# Single substitutions in a minibinder against an AbiEii/AbiGii family nucleotidyl transferase

The surface covered by the binder was largely helical, bordered by strands and loops, and it mixed exposed hydrophobic side chains with charges of both signs. It belonged to a nucleotidyl transferase of the AbiEii/AbiGii toxin family from Actinomycetota.

Target sequence, possibly a single domain: MTDFQVEVARLFFGLVESEGFLLAGGAALVAQALTDRPTQHLGFFAGPDSGNVVATRDAFETAAQERGWSVRRVRDGVTFCRLVVSGPDSLVVDLALDTPPSRPPTAGFIGPTFDLEELAGRKTLALFDRAEARDFTDVYALVRRYGKELLLARAAEVDTGFDTAVFAQMLGTLSRFEDSELPVPGDRVSELRSFFASWAVELVDDLAG

Starting minibinder, 74 residues: MTVREFVERAEAIGDAADEGDPEDLRRLWRELLIAADDVDKEELRRDPSLQPLVDALVEAVEARIDARDPFPDR

Folding the sequences together gives this model.
């Protein structure tokens, strides 16, 4: 994480209104040294009964302005907002309400975050749900740390709709990306594609018996 | 699938995004991405005006799904 990202996250978690929010997404992975890809955003996530997006956004805007930063609302809703924070650098900050943590949150370096295995399962669900280029690279890093079986189990714990046959099909959609669209060094793209192709075959074979 | 079929299905998901069940939206988008692996690239090349429309539509639908996703910044 950059120095500005750390400063913004610490400001956020210093707010009383931030109670119930957890650092999430790619920033949480980078903060725990689970991936080395850069993150462009900070994401703060709470369960619907434990956080208040509007109140926390207002407090954060006030605190950021007192630091001499400007804040612009790109999206502004009651369950989700997207802010652009401009200070020494420019940073996208998301506040969201969604599925509560299923495992006890942990204390991260910057502030509270998901249990690391739950975070890994939630990134596996991002691949299952949307299969963006960064989701493949994040799951690839996480699977080397935790193994395939743990990732699949943790995804299923968070979302009862998780289905390994469908997940195998989503792995196949990696073919839609040009090598330059994948956020990994170019000399590592071939190994990443081979890994996911092999995993997809393995999942299909396991389901067929 | 044709570009027209992709656009129609993506628009239907986008039209449902504010009021739809988040789990249904994620399922429908996933199914569309799987089907879109066969999208006719030749059609996009023949009509350059389609690509900016497809890009804008994809961005709009992804933004609505991201608002329902447990990890909006991934």
């Amino acid at each position: 994480m950059t120095d500005f990202q750390v400063e913004v996250a610490r400001l956020f978690f210093g707010l009383v209104e931030s109670e119930g929010f957890l650092l999430a997404g790619g920033a949480a992975l980078v903060a725990q040294a689970l991936t080395d890809r850069p993150t462009q955003h900070l994401g703060f996530f709470a369960g619907p009964d434990s956080g208040n997006v509007v109140a926390t956004r207002d407090a954060f805007e006030t605190a950021a302005q007192e630091r001499g930063w400007s804040v612009r609302r790109v999206r502004d809703g009651v369950t989700f907002c997207r802010l652009v924070v401009s200070g020494p650098d420019s940073l996208v900050v998301d506040l969201a309400l969604d599925t509560p943590p299923s495992r006890p949150p942990t204390a991260g370096f910057i502030g509270p975050t998901f249990d690391l295995e739950e975070l890994a399962g939630r990134k596996t669900l991002a691949l299952f749900d949307r299969a963006e280029a960064r989701d493949f690279t994040d799951v690839y890093a996480l699977v080397r740390r935790y193994g395939k079986e743990l990732l699949l189990a943790r995804a299923a714990e968070v979302d009862t709709g998780f289905d390994t046959a469908v997940f195998a099909q989503m792995l196949g959609t990696l073919s839609r990306f040009e090598d330059s669209e994948l956020p990994v060094p170019g000399d590592r793209v071939s190994e990443l594609r081979s890994f996911f192709a092999s995993w997809a075959v393995e999942l299909v074979d396991d389901l067929a018996g | 699938m044709t570009v027209r079929e992709f656009v129609e299905r993506a628009e239907a998901i986008g039209d449902a995004a504010d009021e739809g069940d988040p789990e249904d939206l994620r399922r429908l988008w996933r199914e569309l991405l799987i089907a879109a692996d066969d999208v006719d690239k030749e059609e996009l090349r023949r009509d350059p005006s389609l690509q900016p429309l497809v890009d804008a539509l994809v961005e709009a639908v992804e933004a609505r799904i991201d608002a329902r996703d447990p990890f909006p910044d991934r």

All structures and binding outcomes described here came from computation, not experiment. Each candidate carried one substitution in the binder and was compared with the parent, the best design up to that point.

## I34S

I34S was predicted to be deleterious. In the parent, I34 on helix 2 packed against target Q169 and M170, whereas the candidate could not be placed reliably on the target. Serine is small and polar, and probably left this patch poorly covered.

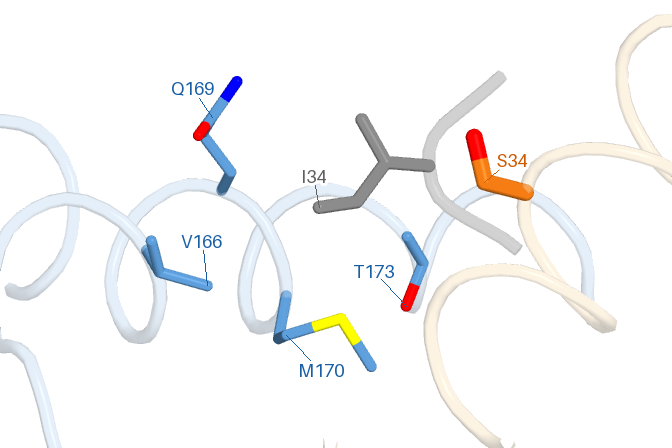
I34S overlaid on the parent's pose near target V166, Q169, M170 and T173, with the old side chain gray, the new one orange and target residues blue. Dashes in these pictures mark polar contacts in a single prediction; the text goes by what most predictions agree on, which may be fewer bonds.

## I34Y

For I34Y, the predicted effect was negative, and the binding mode was uncertain. Tyrosine offers ample nonpolar surface, but its long, flat ring may not have fitted where the compact, branched isoleucine met target Q169 and M170.

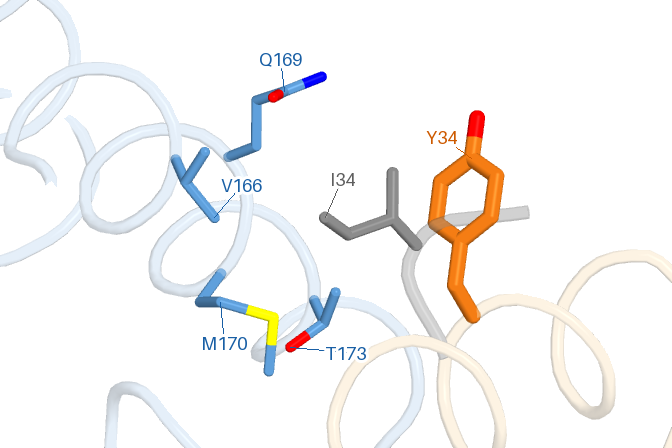
I34Y overlaid on the parent's pose near target V166, Q169, M170 and T173.

## E62D

Shortening the binder's glutamate with E62D was predicted to be deleterious. E62, on helix 4, lay near the like-charged target E132. Aspartate retains that charge and is less favorable in helices, which may have mattered, although no dependable model of the complex emerged.

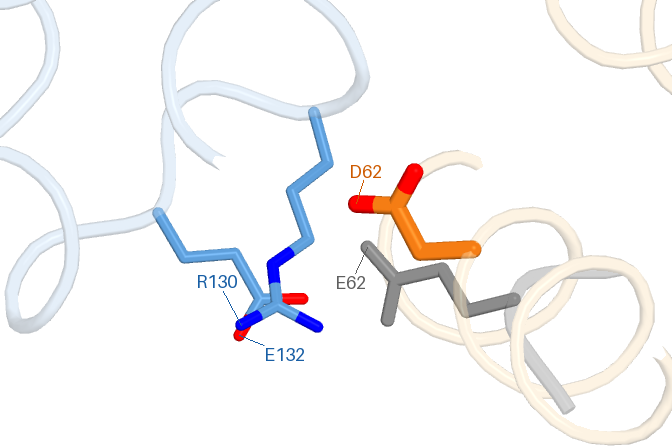
E62D with target R130 and E132.

## R30E

R30E had a negative predicted effect. On helix 2, R30 packed against target F128, V166 and M170 and formed a salt bridge with D129. The candidate's placement was unresolved, but glutamate would be expected to repel D129 and to suit the hydrophobic neighbors poorly.

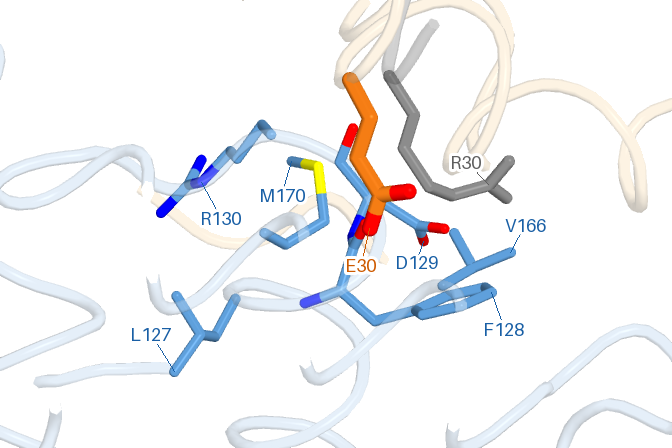
R30E overlaid on the parent's pose near target F128, D129, V166 and M170.

## R64G

R64G was predicted to be neutral. R64, on helix 4, had no persistent contact with the target, so little was evidently at stake in removing its side chain. The candidate's position on the target remained uncertain, and it was not retained.

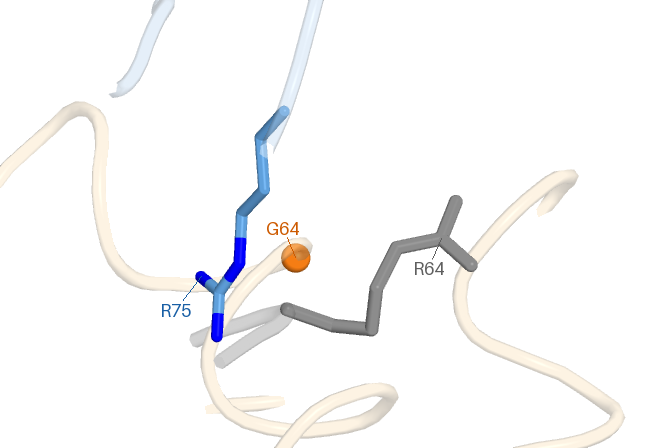
R64G with target R75.

## R26Y

With R26Y, predicted binding was essentially unchanged. R26, on helix 2, rested against target D129. Tyrosine gives up the positive charge but can still donate a hydrogen bond; whether it did so could not be judged from the uncertain model. The parent was kept.

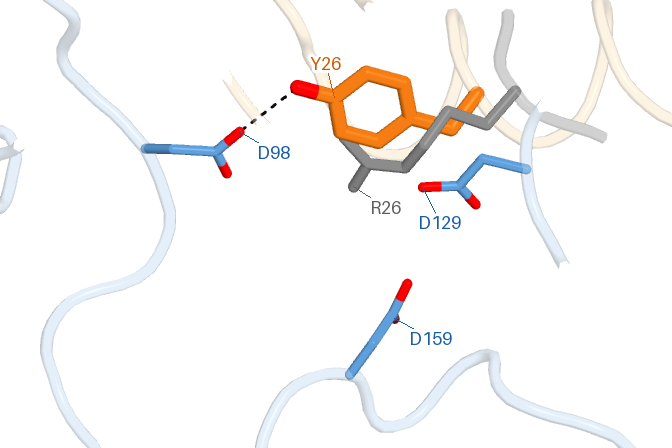
R26Y with target D98, D129 and D159.

## R26F

R26F was predicted to be deleterious, and it yielded no trustworthy binding mode. Phenylalanine differs from tyrosine only in lacking the hydroxyl. This suggested, tentatively, that the binder needed some polar group beside target D129, though not necessarily a charge.

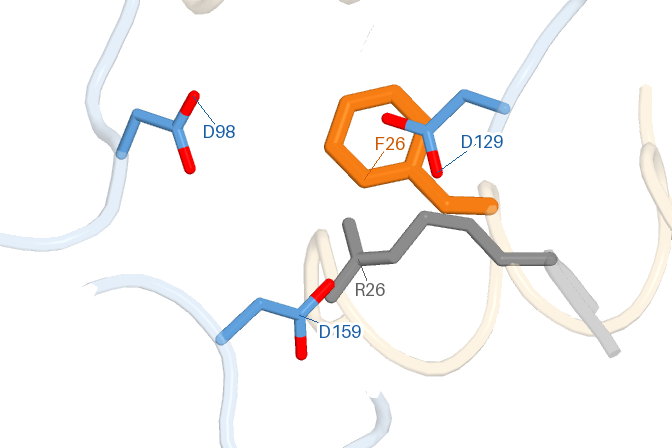
R26F with target D98, D129 and D159.

## I34N

The predicted effect of I34N was negative. Asparagine is close to isoleucine in size, but its polar amide is a poor partner for target M170. Although the complex was again ill defined, the three substitutions here together implied that both shape and hydrophobicity mattered.

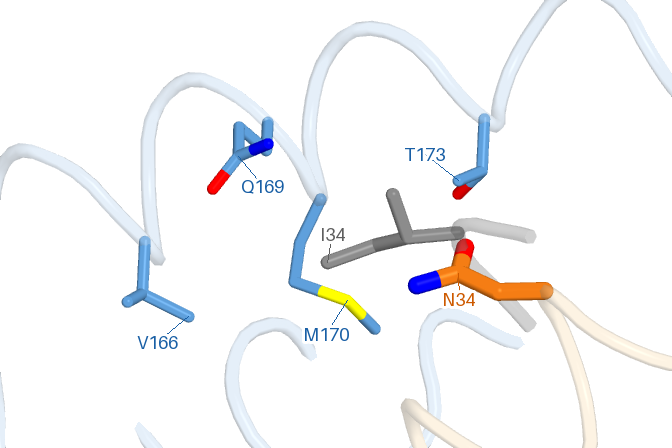
I34N overlaid on the parent's pose near target V166, Q169, M170 and T173.

## R30W

Introducing tryptophan through R30W was predicted to be deleterious. The indole could in principle pack on target F128 and M170, but it may have been too bulky, and it could not replace the salt bridge to D129. No reliable placement was available to check this.

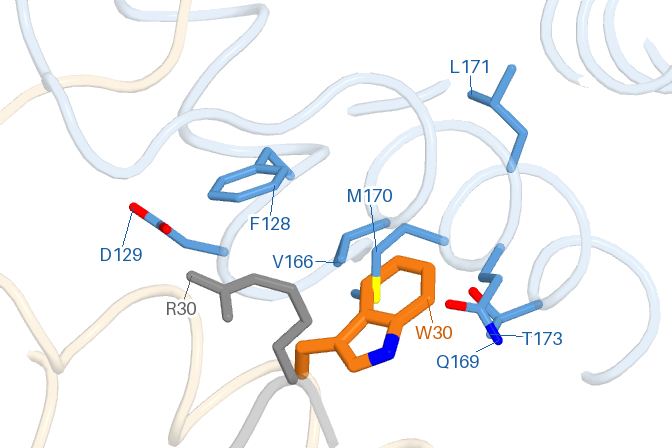
R30W overlaid on the parent's pose near target F128, D129, V166 and M170.

## R64S

R64S had a negative predicted effect, and its binding mode was unsettled. The contacts did not explain this result: binder R64 had no lasting partner on the target, and even glycine had been tolerated.

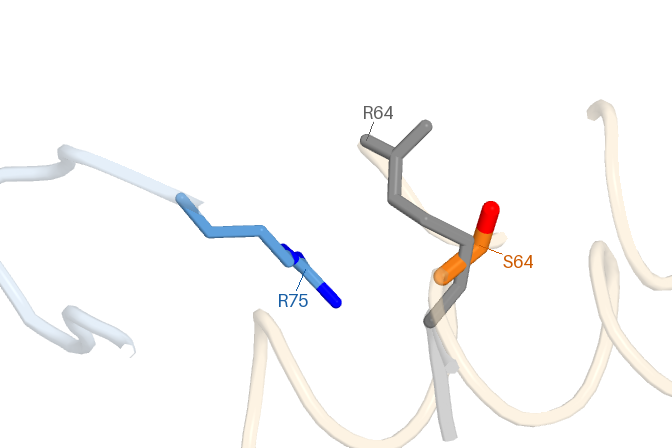
R64S overlaid on the parent's pose near target R75.

## D37A

D37A was predicted to be strongly beneficial. D37, on helix 2, had hydrogen-bonded to target S175, whereas A37 made no consistent contact. Elsewhere, binder W29 gained a hydrogen bond to the backbone of target R130, the backbone of binder D66 gained one to target R75, and binder R74 packed on target A126.

A carboxylate is costly to withdraw from water, and one hydrogen bond may not have repaid that cost. Alanine, which is small and favors helices, plausibly let the binder settle better as a whole. This candidate became the parent.

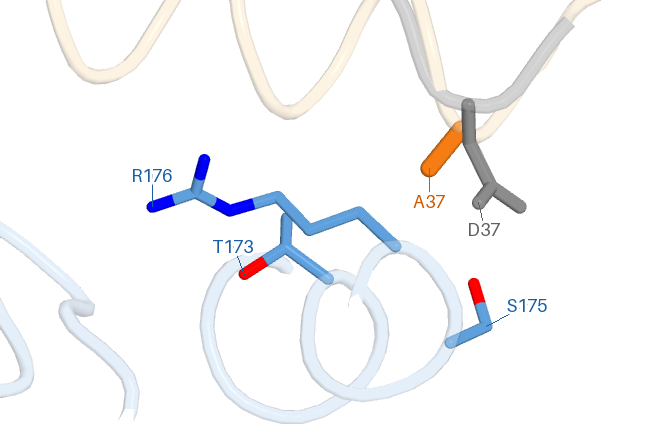
D37A with target T173, S175 and R176.

## D66S

D66S was neutral in its predicted effect. On helix 4, D66 had formed a salt bridge and a backbone hydrogen bond with target R75, and serine preserved only the latter. Binder A37 and F71 gained packing on target T173 and D129, respectively, while binder P70 and P72 lost contacts and binder D73 approached the like-charged target D94. The salt bridge appeared dispensable or compensated, and the parent stayed the same.

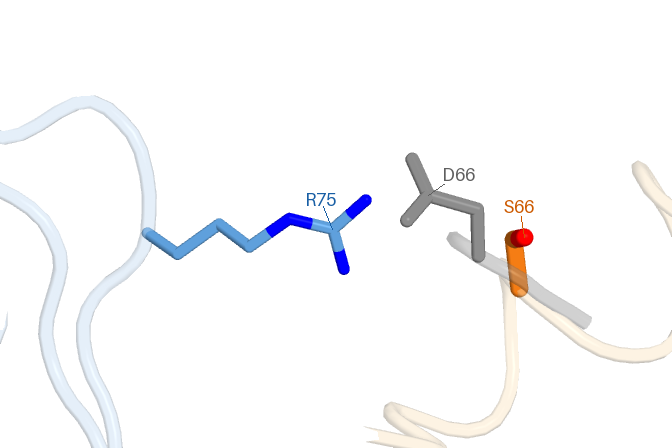
D66S with target R75.

## L44I

Predicted binding was about the same after L44I. Neither isomer at this helix 3 position engaged the target steadily, consistent with a conservative exchange outside the interface. Binder A37 gained packing on target T173, and binder D73 a hydrogen bond to target H41, without a net advantage. The substitution was not carried forward.

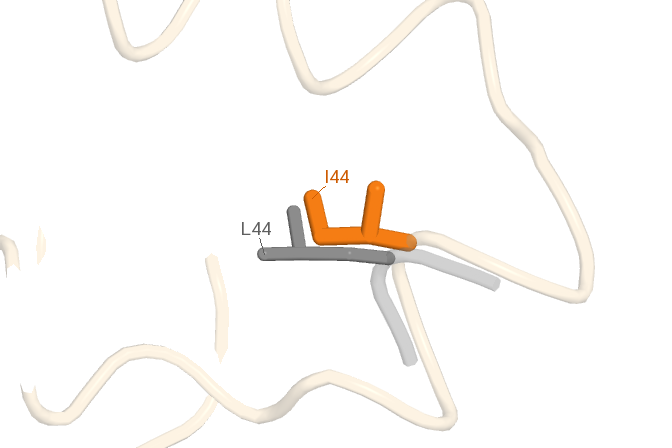
L44I, with no target residue close enough to be drawn.

## Q51K

The predicted effect of Q51K was positive. Q51, on helix 4, had no stable contact, but K51 hydrogen-bonded to the backbone of target R176. Lysine's long, flexible chain probably brought a donor within reach of the carbonyl, and its charge may have suited the nearby target E178. Binder A37 also packed on target T173, while binder R30 lost its packing on target D129. The candidate, now carrying D37A and Q51K, became the parent.

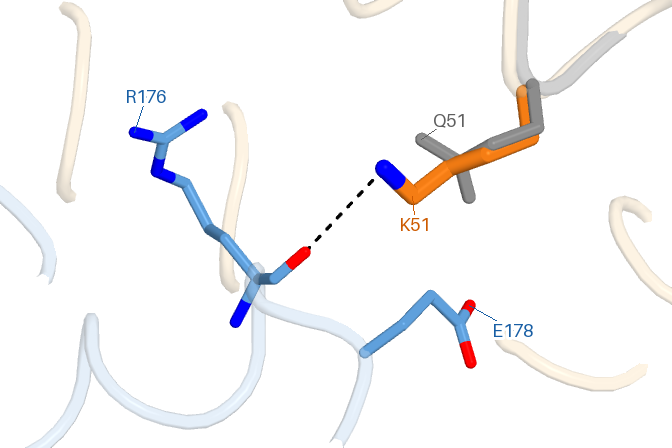
Q51K with target R176 and E178, the parent overlaid on the candidate's pose.

## R30H

R30H was predicted to be beneficial. In the parent, R30 packed on target F128 and M170 and formed a salt bridge with D129. H30 gave up that bridge but hydrogen-bonded to the backbone of F128 and D129, and packed on F128, V166 and M170. Elsewhere, binder R26 gained packing on target F128 and binder D69 a hydrogen bond to target T79. Binder D66 exchanged its backbone hydrogen bond to target R75 for packing, and binder P70 lost contact with target R75 and F80.

Histidine apparently combined packing and hydrogen bonding in a ring smaller than tryptophan's, without glutamate's negative charge, although those two had been tested in an earlier parent. R30H was retained.

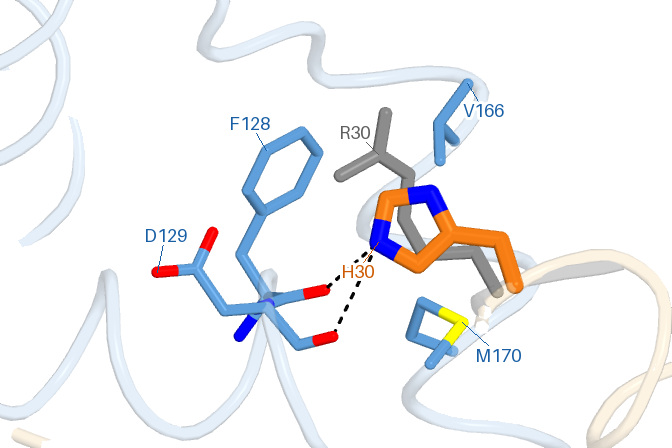
R30H with target F128, D129, V166 and M170.

## The resulting design

The best design combined D37A, Q51K and R30H. Its predicted binding was far better than that of the starting design, and its interface was modelled with confidence.

Final sequence: MTVREFVERAEAIGDAADEGDPEDLRRLWHELLIAAADVDKEELRRDPSLKPLVDALVEAVEARIDARDPFPDR

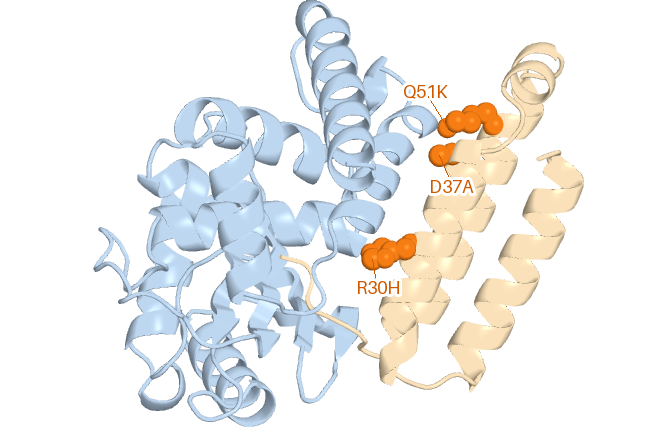
The final complex, with the target pale blue, the binder pale orange and side chains differing from the start as orange spheres.

## What the target wants from a binder

The predictions favored an interface centered on binder helix 2. Position 30 did best with histidine, able both to pack on target F128, V166 and M170 and to bond to the adjacent backbone. Position 34 favored isoleucine against target Q169 and M170, and position 37 a small, uncharged alanine beside target T173. Position 26 appeared to need a polar group, with arginine ultimately forming salt bridges to target D129 and D159.

On helix 4, lysine was favored at position 51 for its reach to the backbone of target R176, whereas position 66 tolerated losing its charge. Binder W29, L33 and the terminal loop supplied further contacts, including salt bridges from D73 to target R82 and R134 and from R74 to target D98 and D129, but these positions were not varied.

The predictions disfavored acidic side chains at binder positions 30 and 37, tryptophan at 30, polar or bulky replacements at 34, and phenylalanine at 26. Aspartate at 62 and serine at 64 were also disfavored, for less clear reasons.